This site asks a binder to cover greasy side chains without stranding the polar groups among them. It lies on the propanediol utilization polyhedral body protein PduA from the Klebsiella/Raoultella group, where strands and helices present valines and leucines alongside charged residues and backbone that needs hydrogen-bond partners. The binder is a nanobody, numbered sequentially along its chain rather than by an antibody scheme. All structures here are computer models, and all effects on binding are predicted from them rather than measured.

Target sequence: MKSLGVIETRGLVAAVQAVDAACKSAGVSCIGYRKVGSGLVSVCFEGEISAIHTAIERGVAVAALIDPQVKSLTIARPERSVVDALSTLKGRPPRAERCRAA

Starting nanobody: QVQLQESGGGSVQAGGSLKLSCAASGRDSYIYAYGWFRQAPGQDREFVATIIFINIEFYADSVKGRFTISRDNAKNTGYLQMNSLKPEDTAVYYCAANTSDYVYYSYSYDYWGQGTQVTVSS

This is the structural model for those sequences.
Amino acid sequence: MKSLGVIETRGLVAAVQAVDAACKSAGVSCIGYRKVGSGLVSVCFEGEISAIHTAIERGVAVAALIDPQVKSLTIARPERSVVDALSTLKGRPPRAERCRAA
Amino acid sequence: QVQLQESGGGSVQAGGSLKLSCAASGRDSYIYAYGWFRQAPGQDREFVATIIFINIEFYADSVKGRFTISRDNAKNTGYLQMNSLKPEDTAVYYCAANTSDYVYYSYSYDYWGQGTQVTVSS
Repeated sequence: MKSLGVIETRGLVAAVQAVDAACKSAGVSCIGYRKVGSGLVSVCFEGEISAIHTAIERGVAVAALIDPQVKSLTIARPERSVVDALSTLKGRPPRAERCRAA
Repeated sequence: QVQLQESGGGSVQAGGSLKLSCAASGRDSYIYAYGWFRQAPGQDREFVATIIFINIEFYADSVKGRFTISRDNAKNTGYLQMNSLKPEDTAVYYCAANTSDYVYYSYSYDYWGQGTQVTVSS
């Protein structure tokens, strides 16, 4: 069972740096990238849980130099529906971005 | 600790709309997921919708196309827009939230609100 890691940054530059650092530091694959609106960018990884922890740690550390409010999420045993939703190769969720303040 | 307070419930005629809000308060906690659940009298609590980190949305089949979940992280608030309401949607609606950056499965929720009544008349 592969685990998932997600890093959300403000700005594309931080996201690119996070992907680069994460993929160089551990045996993970980047499975998704999306702009989530309001300048927020997400990158998603899959791999074994220990590789995900290392990748997220490195990716966040590098991204934080550019975006100090970088956030991450680890999902140890994701349901298939979550994996499918995070993969940009499988199509995007129908809602492209956050609702603006109501 | 995070406290969740639902609002926006009330009574509406069938075919009407309501928008529920779930305001999260407490020490500086990032909300990684909001969920909405509902419970009608004599029924088990049922999943309605969730919005997960990076705005991935999931819906119960019974509400797809009618309900829209959203959130505003700047306001630490989740929302449920309910359109084309039916009497069957009558229930107490509960907000749930996850503040953990690590989840074992999807749809994990650490905190729950007290609920808000939604009543849909024929």

Every swap is in the nanobody and is made on the best design so far, initially the starting sequence.

## Round 1: Y32S

Y32 in CDR1 touches the target's L73 and hydrogen-bonds to the backbone of its S72. With serine there, predicted affinity decreases, and the swap is dropped. The model cannot place this variant reliably, but serine is probably too short to do the ring's work.

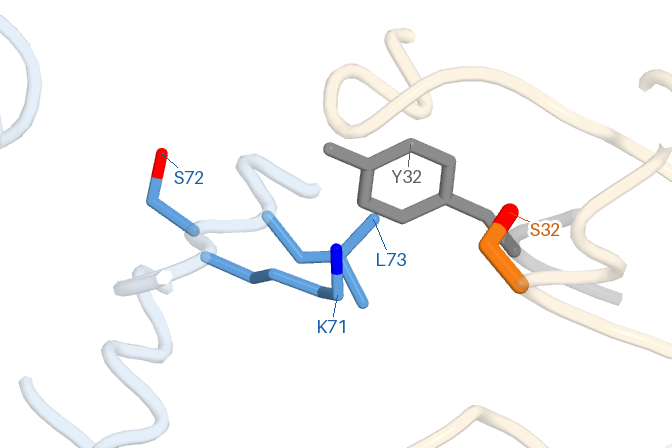
Y32S near the target's K71, S72 and L73, with the old side chain gray, the new one orange and target residues blue. Here and below, any dashes link polar atoms that lie close in one sampled model; the description keeps to bonds found in a majority of the models.

## Round 2: F53Y

F53 in CDR2 lies against the target's V6, E8, K71, S72 and L73. Tyrosine is disfavored by the calculation and is not kept. The binding geometry becomes uncertain; the added hydroxyl may lack room or a partner.

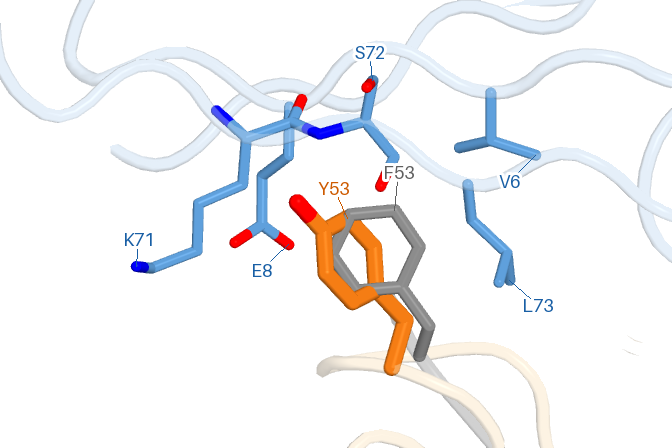
F53Y with the target's V6, E8 and K71 to L73.

## Round 3: S106Y

S106 in CDR3 touches the target's loop residue E79. Predicted binding is reduced with tyrosine, so serine stays. No dependable pose emerges, leaving a poor fit for the large, rigid ring as one possible explanation.

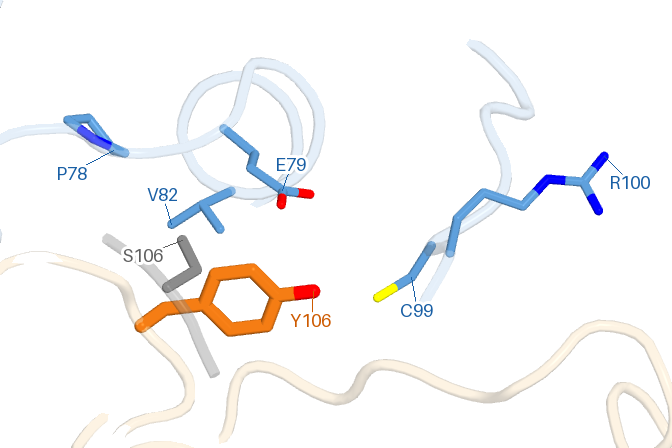
S106Y near the target's P78, E79 and V82.

## Round 4: Y102T

Y102 in CDR3 rests on the target's H53, T74 and A76. Threonine gives a predicted loss and is set aside. It would presumably cover less of this patch, though the modelled complex is too uncertain to show that.

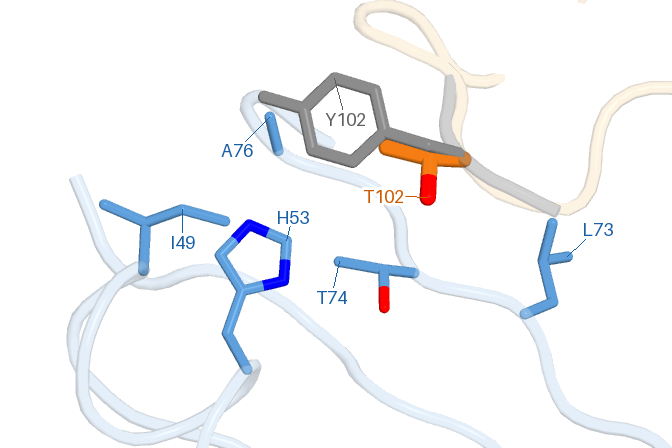
Y102T with the target's H53, T74 and A76.

## Round 5: F53W+D101R+Y107P

F53 occupies the patch around the target's V6 and L73. In CDR3, D101 pairs backbone to backbone with the target's T74, and Y107 touches its E79. Predicted affinity decreases sharply, and all three swaps are discarded. Without a trustworthy pose, the effects of a larger ring, a reversed charge and a constrained backbone cannot be separated.

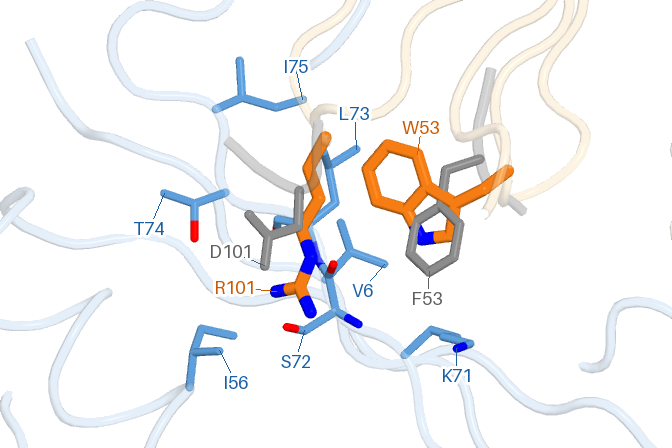
F53W and D101R, laid onto the earlier design's pose, near the target's V6 and K71 to I75.

## Round 6: N55S

N55 in CDR2 only grazes the target's strand residues R34 and V36. Predicted binding is improved with serine, making this the best design so far.

S55 settles against both residues and hydrogen-bonds to R34 through its own backbone, perhaps because a smaller side chain lets the loop approach. The pose also shifts: the binder's Y30 and Y32 lose their hydrogen bonds to the target's E8 and S72, and its I54 leaves the target's V6. The gain may therefore reflect the whole rearrangement.

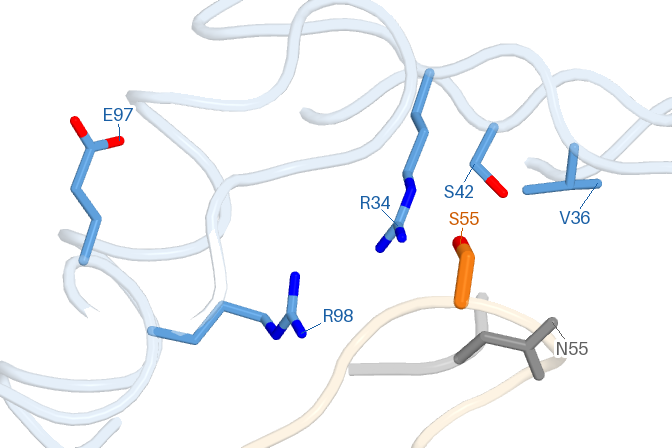
N55S with the target's R34, V36 and S42.

## Round 7: E57T

E57 in CDR2 has no lasting contact with the target. Threonine is predicted to be harmful, so glutamate stays. T57 makes no consistent contact either, and the contacts leave the loss unexplained.

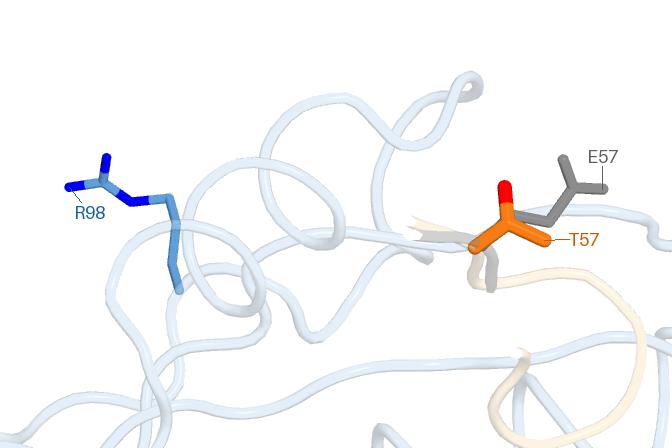
E57T near the target's R98.

## Round 8: Y32S+S55H

Y32 now touches just the target's L73, while S55 sits against its R34 and V36, with a backbone hydrogen bond to R34. The pair is disfavored by the calculation and dropped. Its placement is unreliable. Histidine may crowd the strand, but Y32S was already unfavorable alone, so the loss cannot be pinned on S55H.

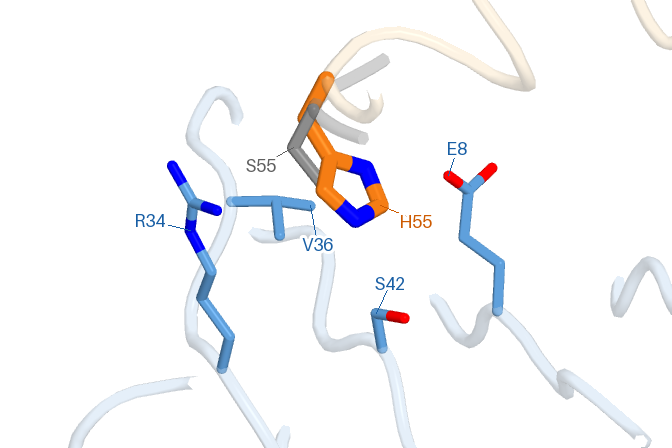
S55H with the target's E8, R34, V36 and S42.

## Round 9: F53L+F58M+Y59I

All three positions are in CDR2. F53 contacts the target's V6, E8 and K71 to L73, F58 meets its helix residues V82 and A85, and Y59 brushes its R98 and C99. Predicted affinity increases, and all three swaps are carried forward.

L53 keeps to the target's V6 and E8, while M58 reaches S81 as well as V82 and A85. I59 has no persistent contact, and S55 no longer rests against the target's R34. Aliphatic side chains may fit here more easily than flat rings, but no single swap can be credited.

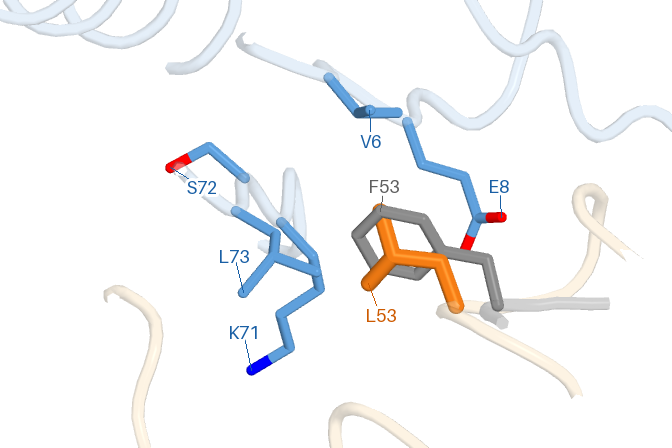
F53L with the target's V6, E8 and K71 to L73.

## Round 10: D101I

D101 holds the target's T74 through a backbone hydrogen bond. Isoleucine brings a predicted loss and is not retained. I101 keeps that bond, so the contacts offer no explanation; a bulky nonpolar group may be left exposed to water.

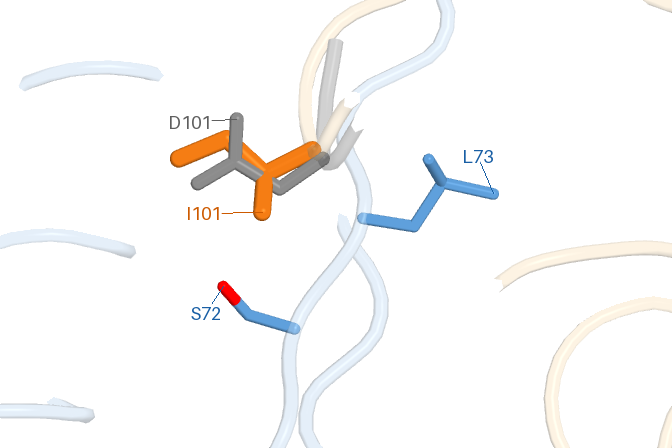
D101I beside the target's S72 and L73.

## Round 11: L53V+I54Y+V103I

L53 touches the target's V6 and E8. I54 contacts its E8, V36 and L40, with a backbone hydrogen bond to E8. V103 in CDR3 lies on the target's I75 and pairs with the backbone of T74 and A76. Predicted binding is essentially unchanged, and the best design so far stands.

V53 loses the target's V6, Y54 preserves the old contacts, and I103 adds the target's L73, as does the binder's I52. Small gains and losses may cancel.

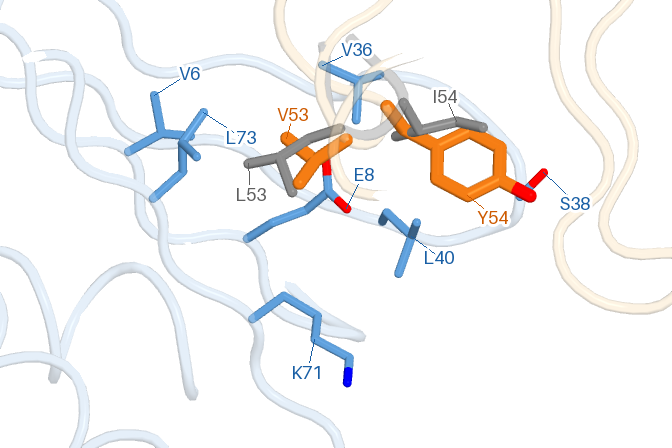
L53V and I54Y near the target's V6, E8, V36 and L40.

## Round 12: I56T

I56 in CDR2 sits against the target's helix residue L86. Threonine causes a large predicted loss, and isoleucine stays. T56 still touches L86, so the likely cause is the chemistry of the contact: a shorter side chain brings a hydroxyl to a greasy surface that cannot repay the cost of stripping away its water.

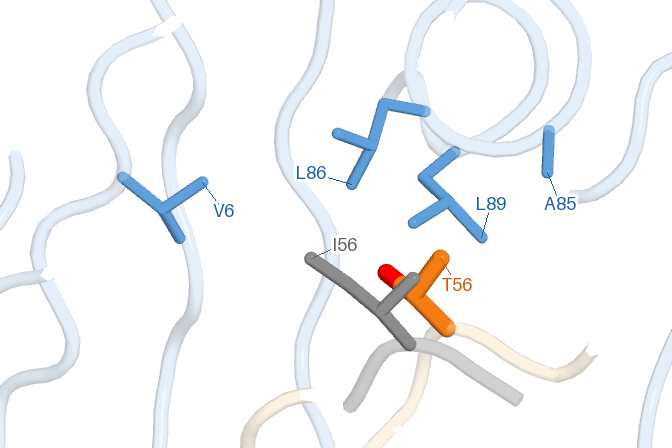
I56T with the target's V6, A85, L86 and L89.

## Round 13: D101S+Y102T

D101 pairs with the backbone of the target's T74, and Y102 covers its T74 and A76. Together the swaps are predicted to be harmless, but with no gain they are not adopted.

S101 keeps the backbone bond, T102 touches only T74, and the binder's M58 loses the target's A85. Since Y102T was unfavorable in round 4, its cost seems to depend on context, whether S101 or the swaps adopted since.

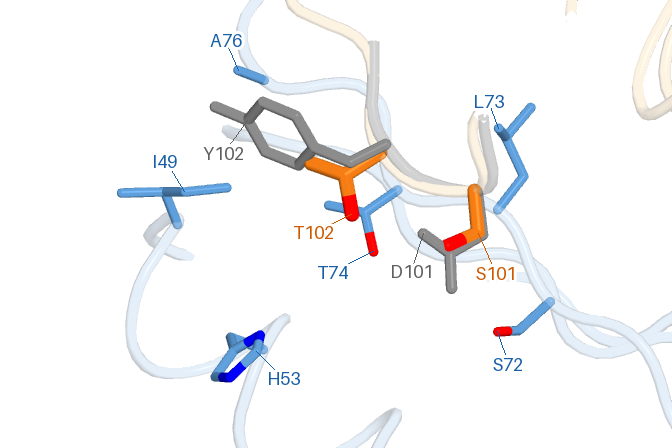
D101S and Y102T near the target's H53, S72 to T74 and A76.

## Round 14: D101P

D101 again starts with its backbone bond to the target's T74. Proline leaves predicted affinity about level, and aspartate is retained. The bond survives, and since proline has no amide hydrogen, it presumably uses the binder's carbonyl. The negative charge appears dispensable.

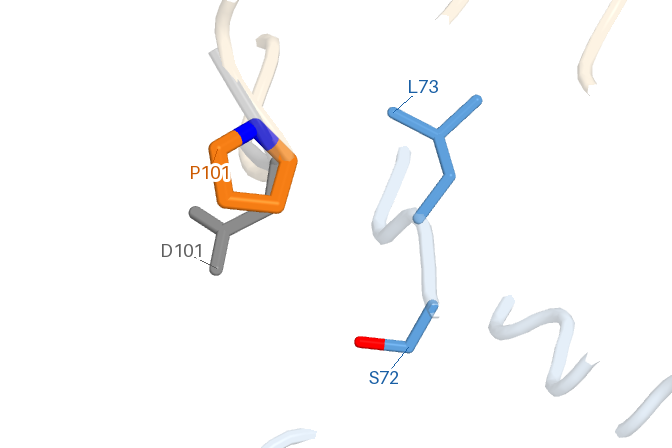
D101P beside the target's S72 and L73.

## Round 15: M58I

M58 lies along the target's helix at S81, V82 and A85. Isoleucine is favored by the calculation and joins the best design so far. I58 touches only V82 and A85. A compact, branched side chain may fit this nonpolar spot while giving up less freedom of movement than methionine.

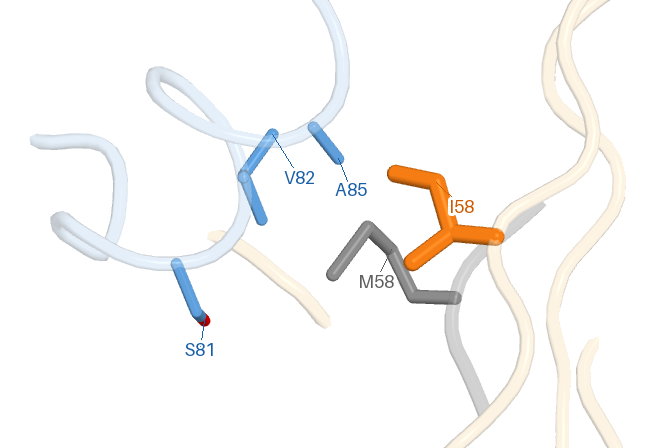
M58I with the target's S81, V82 and A85.

## Round 16: A33V+S106L

A33 in CDR1 makes no regular target contact. S106 touches the target's P78, E79 and V82 and hydrogen-bonds to the backbone of E79. The pair gives a predicted gain and is kept.

V33 reaches the target's L73. L106 meets its I75 and V82 and bonds to E79 through the binder's backbone. Elsewhere, the binder's I56 gains the target's L89, V103 gains L73, and E57 forms a salt bridge with the target's R34. Better nonpolar coverage is a plausible reason, with leucine fitting where tyrosine apparently did not, but neither swap is tested alone.

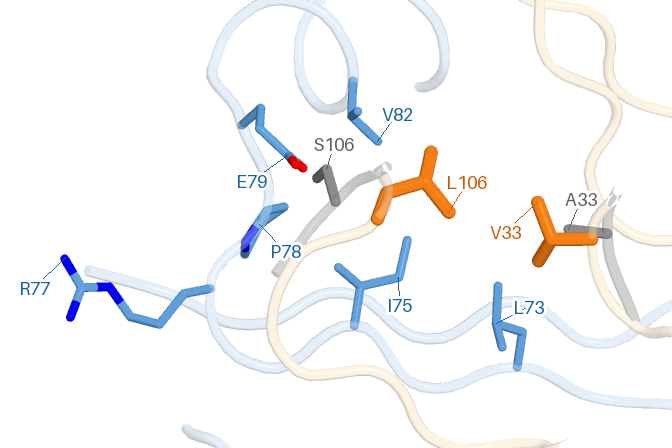
A33V and S106L with the target's L73, I75, E79 and V82.

## The resulting design

The best design overall carries A33V+F53L+N55S+F58I+Y59I+S106L. Its predicted binding is greatly improved over the start, and its interface is modelled with confidence.

Final sequence: QVQLQESGGGSVQAGGSLKLSCAASGRDSYIYVYGWFRQAPGQDREFVATIILISIEIIADSVKGRFTISRDNAKNTGYLQMNSLKPEDTAVYYCAANTSDYVYYLYSYDYWGQGTQVTVSS

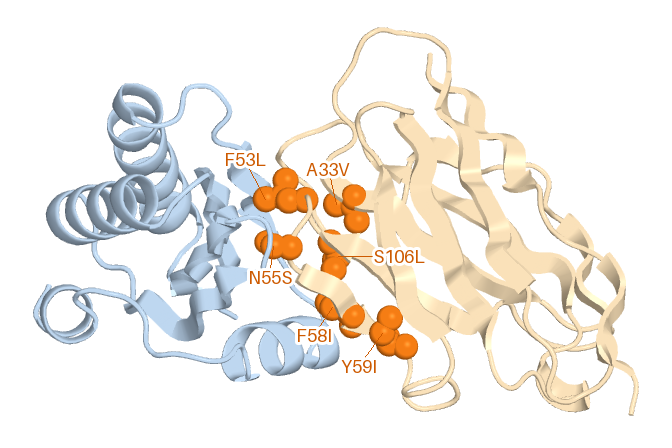
The whole final complex, with the target pale blue, the binder pale orange and side chains that differ from the start as orange spheres.

## What this target wants

The predictions favor a CDR3 that pairs with the target's backbone and a CDR2 that covers its nonpolar surface. Binder residues 101, 103 and 104 make backbone hydrogen bonds along the target's T74, A76 and R77, with Y102 to Y107 supplying side-chain contacts.

The clearest side-chain preference is for a hydrophobe at binder position 56, where isoleucine meets the target's V6, L86 and L89. Isoleucine is also favored at 58, against the target's V82 and A85. L53, V33 and L106 suit their aliphatic roles in the model, though each arrived with other swaps, and I54 covers the target's L40.

At the polar edge, the predictions favor small S55, which ends up hydrogen-bonded to the target's E8, R34 and S42, and acidic E57 beside the target's R34.

The calculations argue against threonine at binder positions 56 and 57, tyrosine at 53 or 106, serine at 32 and isoleucine at 101. Shrinking Y102 is unfavorable or at best neutral in the contexts tried.